# Mutations in a minibinder against Enterococcus rivorum FliJ

A lone tryptophan, the only one in the target sequence, marked the site examined on the flagellar protein FliJ of Enterococcus rivorum. It lay near the end of a helix, just ahead of a short loop. All structures and outcomes reported here were computed, and remain plausible predictions that no experiment has checked.

Target sequence: MGEQVLRKKLLGIAEAQDENRQDIRLQEENIAQLDSIYTQQNQFFNELQGKWQEHELGSYLAEARDELNYCQQKSLELVTDEMEQFLYEKKNLVDQEEKATEELRFFLSAPSDKKEELKDVY

Starting 75-residue minibinder: MRRRRPSAVFHFLLDALLSFIEIVQTILDILSGRRGGSPDDQRIERELRKVFERFWKPIEDAVDDVIRRYEEDRR

The predicted pose of the binder on its target:
């Protein structure tokens, strides 16, 4: 009876762990796509600056590239923060699984084992 | 249905795309507004459009892939 409650709790934790793994995988793919986009944008500016550095557009290109680099840096910070949140959730779910597993092991051993022996010794 | 989780990465993918479009449009506006009609400005504009077309498609495809993945979560 108490065993069924603990096993249902462990099933719920396992389901949350599956969702967390999917979130981490999707985020890794999204980060790779974002990095690819910024890489393409930087290559675009490299080509234009190589062709038109001394054109009157050169100062605009330099300014635009600086603004893009700033946006890229801020995007990386926020994406890293979101990934860290997923990783903290992963750790929290492992801790919950360990606690529930220990509770189940304690429950299964309580009627006839070392817990009764330890009480007698103390 | 599972509650869909918003992602900051989706927002940044759209911002990166929109920033790229805005920059290219601003360059085109500068060329048209300041020296419109000169053979040099027309040649530079054609070169810009060629370079843009080469880099735009990979960027658009990456954003479309992300949008498709989030739309699949709605099914």
């Amino acid at each position: 009876m108490g065993e069924q409650v603990l096993r249902k709790k462990l099933l719920g934790i396992a389901e949350a762990q599956d969702e967390n793994r999917q979130d981490i995988r999707l985020q890794e793919e999204n980060i790779a796509q974002l990095d690819s986009i910024y890489t393409q944008q930087n290559q675009f500016f490299n080509e234009l600056q190589g062709k038109w550095q001394e054109h009157e557009l050169g100062s605009y290109l330099a300014e635009a590239r600086d603004e893009l680099n700033y946006c890229q840096q801020k995007s990386l910070e926020l994406v890293t923060d979101e990934m860290e949140q997923f990783l903290y959730e992963k750790k929290n779910l492992v801790d919950q699984e360990e606690k529930a597993t220990e509770e189940l092991r304690f429950f299964l051993s309580a009627p006839s084992d070392k817990k009764e022996e330890l009480k007698d010794v103390y | 249905m599972r509650r869909r989780r918003p992602s900051a990465v989706f927002h940044f993918l759209l911002d990166a795309l929109l920033s790229f479009i805005e920059i290219v449009q601003t360059i085109l506006d500068i060329l048209s507004g300041r020296r419109g009609g000169s053979p040099d400005d027309q040649r530079i504009e054609r070169e810009l459009r060629k370079v843009f077309e080469r880099f735009w498609k990979p960027i658009e495809d990456a954003v479309d892939d992300v949008i498709r993945r989030y739309e699949e979560d709605r099914r």

Each mutant was compared with the reference, the best design at that point. The first reference was the starting design, which could not be placed reliably on the target.

## V51H+I59W+A62K+R69M

The mutant V51H+I59W+A62K+R69M, altered only in binder helix 2, was a poorer predicted binder and was discarded. Like the reference, it had no dependable placement, so no contacts could explain the difference.

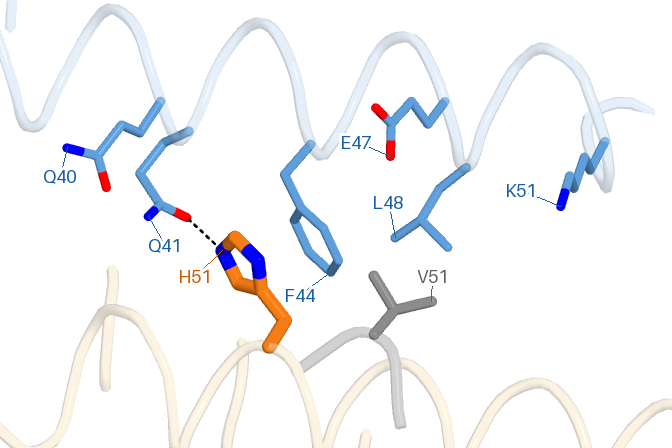
V51H beside target Phe44, Glu47 and Leu48, with the old side chain gray, the new one orange and target residues blue. Here and below, any dashes link polar atoms that lie close in one sampled model; a bond that most other predictions lack is treated as absent in the text.

## A16N

With A16N, in binder helix 1, the modelled interface improved greatly. The binder now took a defined position, with its Asn16 resting against target Tyr38 and hydrogen-bonding to target Gln41. An amide offers hydrogen bonds that alanine's methyl group cannot, and this probably helped fix the alignment of the helices. The mutant became the reference.

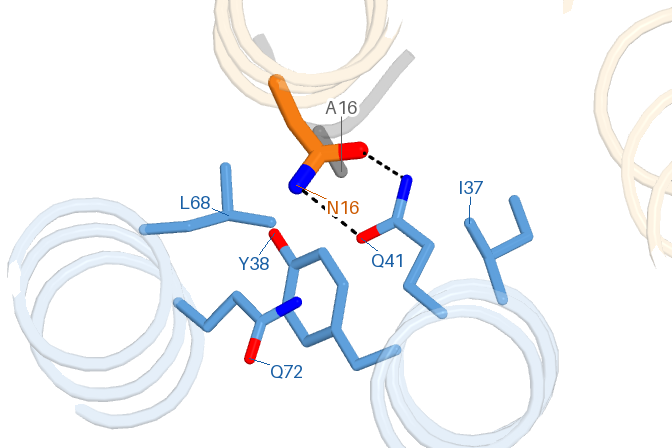
A16N with target Ile37, Tyr38 and Gln41.

## L48V+V51D+F55W+I59M

The helix 2 combination L48V+V51D+F55W+I59M was predicted to weaken binding sharply and was dropped. Shortening binder Leu48 left it only grazing target Leu48 and Trp52. Binder Asp51 formed a salt bridge with target Lys51 but gave up valine's packing against Phe44, Glu47 and Leu48. Binder Trp55 kept target Phe44 but lost Gln43, and binder Met59 exchanged target Gln41 for Ile37. Lost hydrophobic packing plausibly outweighed the new charge pair, although no mutation was isolated.

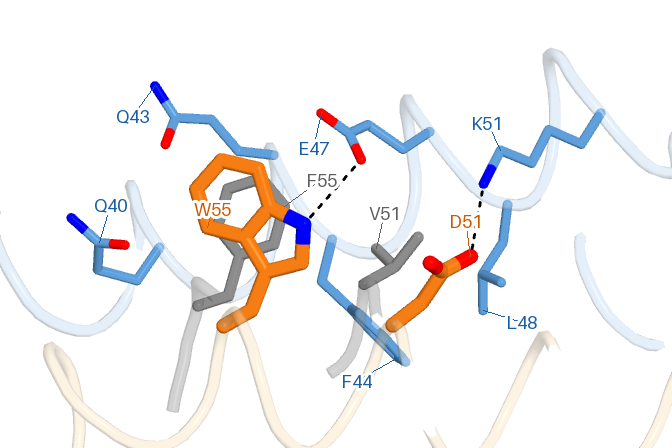
F55W and V51D with target Gln43, Phe44, Glu47 and Lys51.

## I30E

I30E, in helix 1, was inferior by the score, and the reference stood. Binder Ile30 had touched target Leu57 and Tyr60, whereas glutamate reached only Leu57. Nearby, binder Ile27 traded target Leu57 and Leu61 for Trp52. In this background, the charged side chain seemed to cover the nonpolar patch less well.

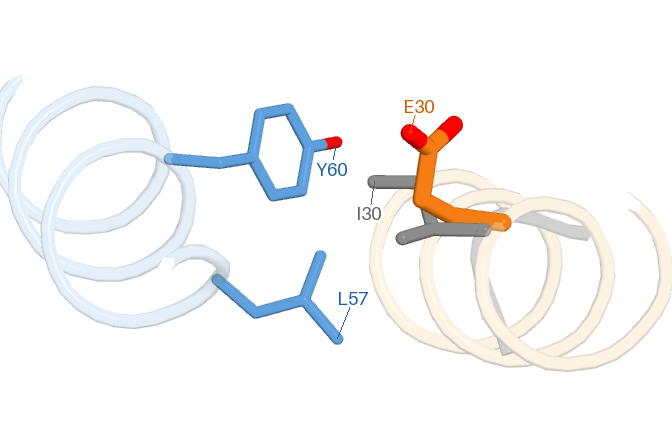
I30E with target Leu57 and Tyr60.

## F12Y+D40P+E47V+P58M

The modelled interface deteriorated severely with F12Y+D40P+E47V+P58M, which was rejected. In the reference, Phe12 of binder helix 1 lay against target Ser75, Leu78 and Val79. On helix 2, Asp40 brushed target His55, Glu47 met target Trp52, and Pro58 met target Gln40. The mutant could not be positioned with confidence, leaving the responsible mutation unidentified.

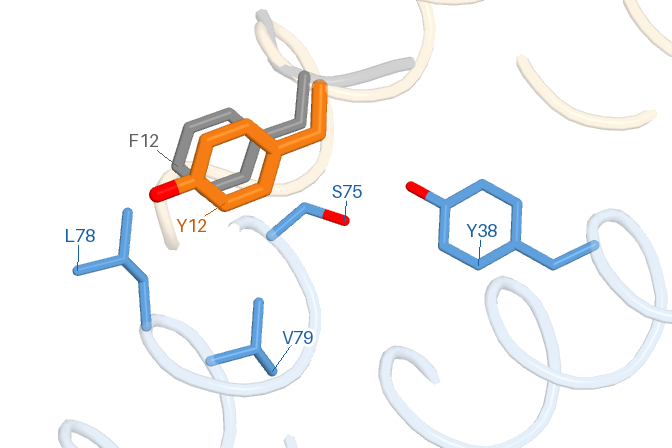
F12Y with target Tyr38, Ser75, Leu78 and Val79.

## V9Q+I27F+I30W+V63Y

V9Q+I27F+I30W+V63Y gave a much poorer predicted binder and was not kept. On binder helix 1, Gln9 lost target Asn30 and Leu34 while gaining Leu78, Phe27 added target Leu48, and Trp30 exchanged target Tyr60 for Glu56. On helix 2, Tyr63 gained a hydrogen bond to target Gln41. Binder Phe12, Val24 and Ile44 each lost a contact, suggesting that the larger side chains together disturbed the fit elsewhere.

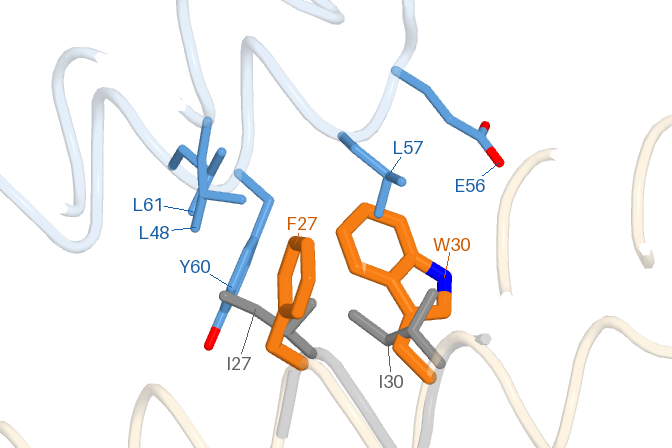
I27F and I30W with target Leu48, Glu56, Leu57, Tyr60 and Leu61.

## I44Y

Predicted binding was essentially unchanged by I44Y, in helix 2, so the reference was retained. Tyrosine lay against target Trp52 and His55 as isoleucine had, and gains and losses among other contacts appeared to cancel.

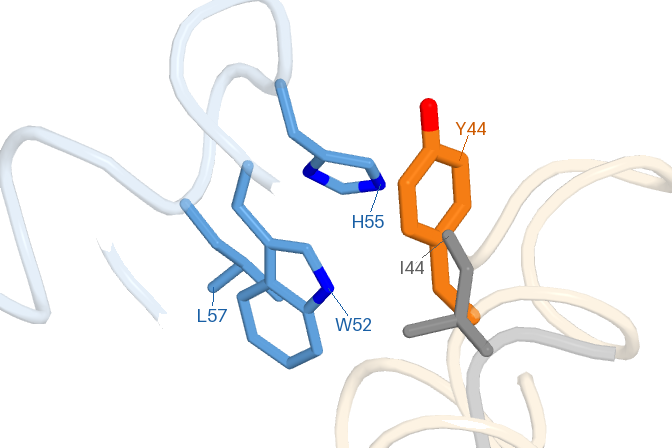
I44Y with target Trp52, His55 and Leu57.

## N16H+E47L+F55M+A62V

N16H+E47L+F55M+A62V was far inferior by the score and was set aside. No reliable complex emerged. The mutations replaced binder Asn16, the helix 1 partner of target Gln41, along with helix 2 residues that had covered target Trp52, Gln43, Phe44 and Ile37. Their separate effects could not be resolved from this mutant.

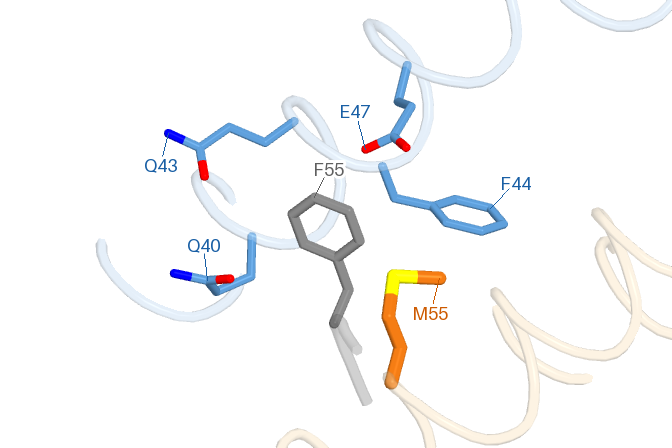
F55M, laid onto the reference pose, with target Gln40, Gln43, Phe44 and Glu47.

## D15A

D15A made no appreciable difference to the modelled interface and was not adopted. Neither aspartate nor alanine at this helix 1 position held a steady target contact, consistent with the neutral result.

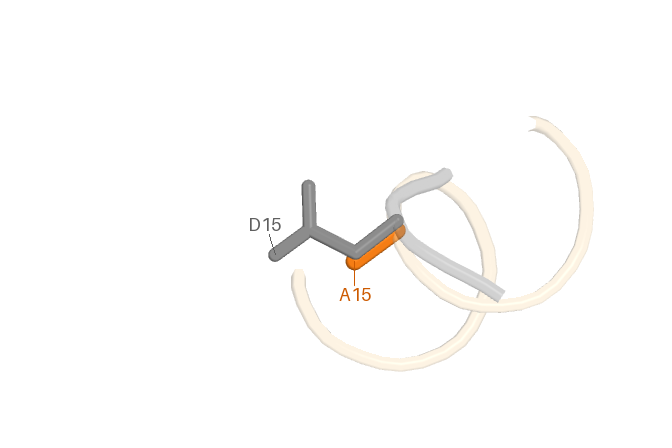
D15A, with no target residue near enough to be drawn.

## I27V

The helix 1 mutation I27V was predicted to weaken binding, and the reference stayed. Binder Ile27 had spanned target Leu57, Tyr60 and Leu61, but valine, one carbon smaller, reached only Tyr60. Binder Ile30 also lost target Tyr60. Thinner coverage of this patch was the likely cost.

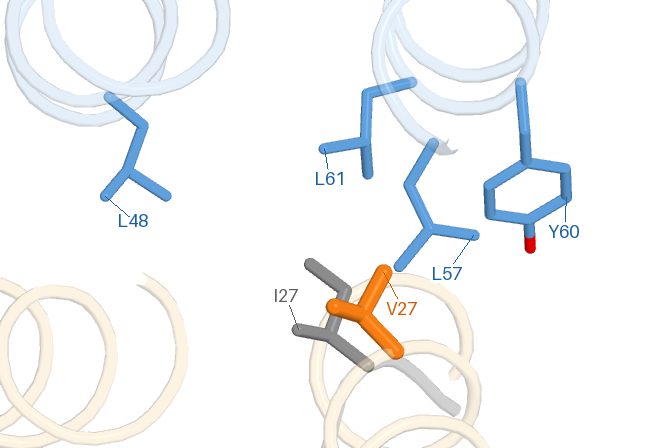
I27V with target Leu57, Tyr60 and Leu61.

## E47L

E47L alone, in helix 2, produced a far poorer predicted binder and was rejected. Binder Glu47 had rested against target Trp52, and with leucine the binder no longer had a credible placement. Leucine would ordinarily suit an aromatic neighbour, so that packing contact did not explain the size of the loss.

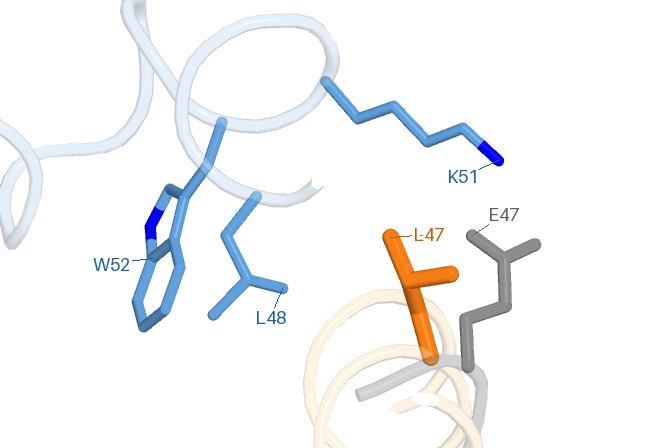
E47L with target Leu48, Lys51 and Trp52.

## I27V+I30E+I44Y+D65N

Together, I27V+I30E+I44Y+D65N were predicted to strengthen binding, and all four joined A16N in the new reference. On binder helix 1, Val27 now met target Trp52, Tyr60 and Leu61, while Glu30 kept target Leu57. On helix 2, Tyr44 added a hydrogen bond to the backbone of target Lys51, and Asn65, like the aspartate before it, only skimmed target Gln33. Binder Glu47 switched from packing against target Trp52 to hydrogen-bonding with it.

Singly, I27V and I30E had been unfavorable and I44Y neutral. The gain may therefore have come from a joint rearrangement around target Trp52, although a contribution from D65N, never tested alone, could not be excluded.

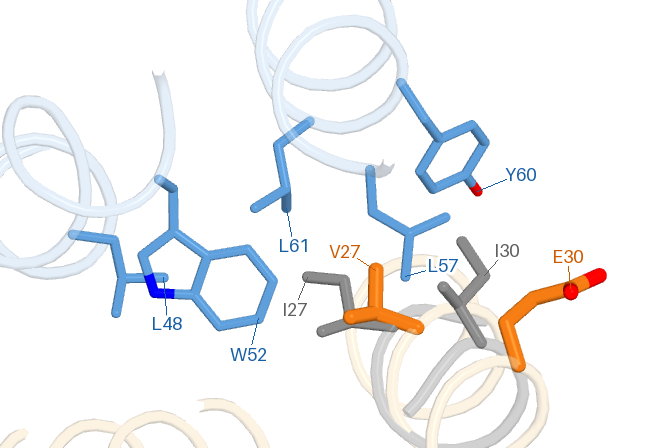
I27V and I30E with target Trp52, Leu57, Tyr60 and Leu61.

## R54D

With R54D, in helix 2, the modelled interface deteriorated, and arginine was kept. Binder Arg54 had formed a salt bridge with target Glu47, whereas aspartate found no lasting partner. Replacing a long positive side chain with a short negative one probably removed a useful attraction.

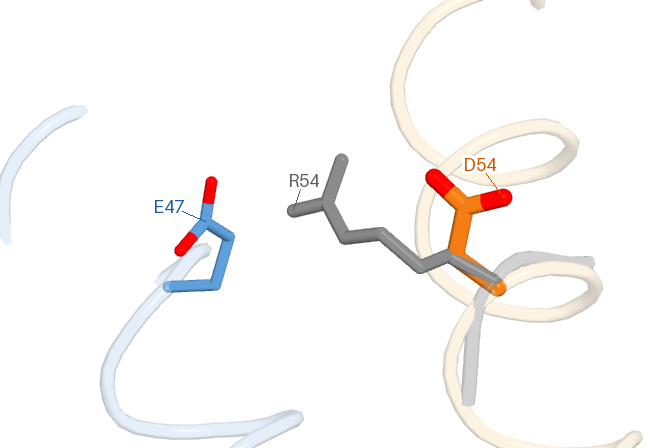
R54D with target Glu47.

## L13A

The L13A mutant was level with the reference by the score and was not carried forward. Both side chains at this helix 1 position only brushed target Leu34 and Ile37, so leucine's extra bulk apparently contributed little.

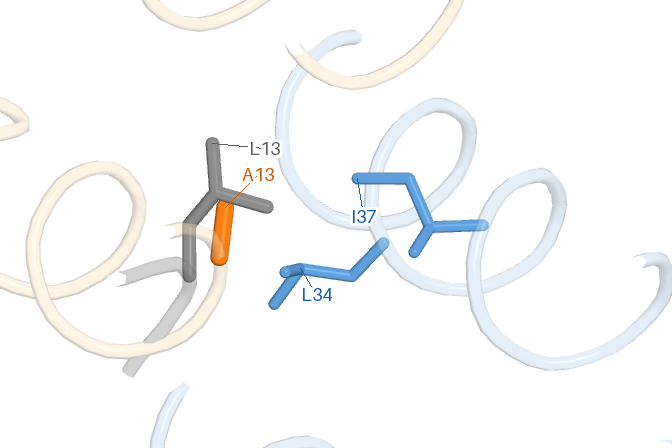
L13A with target Leu34 and Ile37.

## F20N+T26W+R34L+E47Y

A large loss of binding was predicted for F20N+T26W+R34L+E47Y, which had no trustworthy pose and was discarded. In the reference, Phe20 of binder helix 1 sat against target Gln41, Phe44 and Phe45, and binder Thr26 against target Tyr60. Arg34, in the binder's loop, formed a salt bridge with target Glu56, and Glu47 of helix 2 hydrogen-bonded to target Trp52. Disrupting any of these could have mattered.

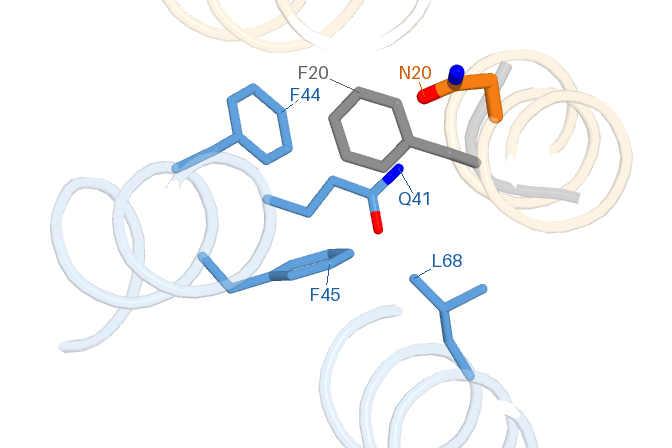
F20N, laid onto the reference pose, with target Gln41, Phe44, Phe45 and Leu68.

## V51E

V51E, in helix 2, was predicted to weaken binding greatly and was rejected. Binder Val51 had nestled among target Phe44, Glu47 and Leu48. Glutamate kept only Phe44 and brought its negative charge close to target Glu47. The binder shifted, altering contacts as far away as its Val9 and Phe12. Charge repulsion and lost nonpolar packing probably both contributed.

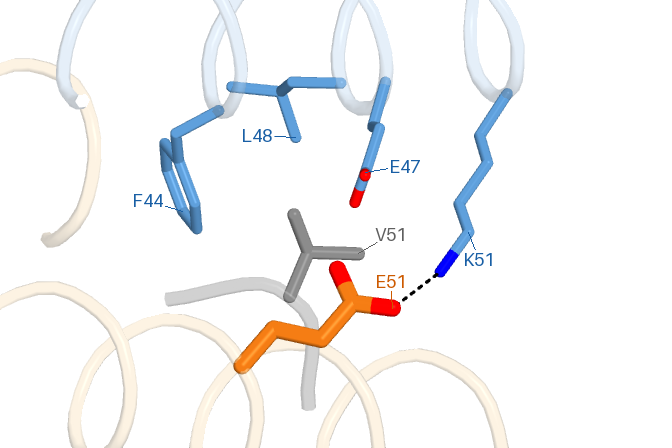
V51E with target Phe44, Glu47, Leu48 and Lys51.

## The resulting design and the target's preferences

The best design overall was A16N+I27V+I30E+I44Y+D65N, a far better predicted binder than the starting design, with a confidently modelled interface.

Final sequence: MRRRRPSAVFHFLLDNLLSFIEIVQTVLDELSGRRGGSPDDQRYERELRKVFERFWKPIEDAVDNVIRRYEEDRR

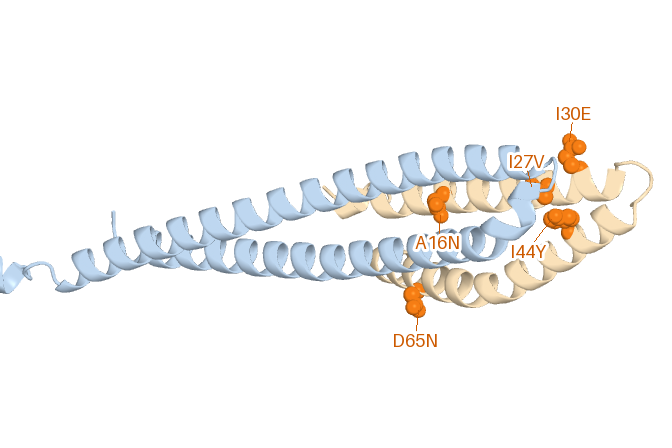
The whole final complex, with the target pale blue, the binder pale orange and side chains that differ from the start as orange spheres.

The predictions favored two binder helices with a nonpolar contact face and well-placed polar partners. The clearest single gain came from asparagine at binder position 16, facing target Tyr38 and Gln41. Binder Phe20, Val24, Leu48, Val51, Phe52 and Phe55 surrounded target Phe44, although only position 51, where a small hydrophobic residue was preferred, was probed alone. Binder Val9 and Phe12 extended the packing to target Val79.

Among charged binder residues, the predictions favored glutamate at position 47, beside target Trp52, and arginine at 54, opposite target Glu47. Binder Val27, Glu30 and Tyr44 were advantageous only as a set that included Asn65; in single comparisons, isoleucine was preferred at 27 and 30. Binder positions 13 and 15 tolerated alanine.

The predictions argued against acidic side chains at binder positions 51 and 54, and against replacing binder Glu47 with a hydrophobic residue. Less directly, they also disfavored enlarging several interface side chains at once.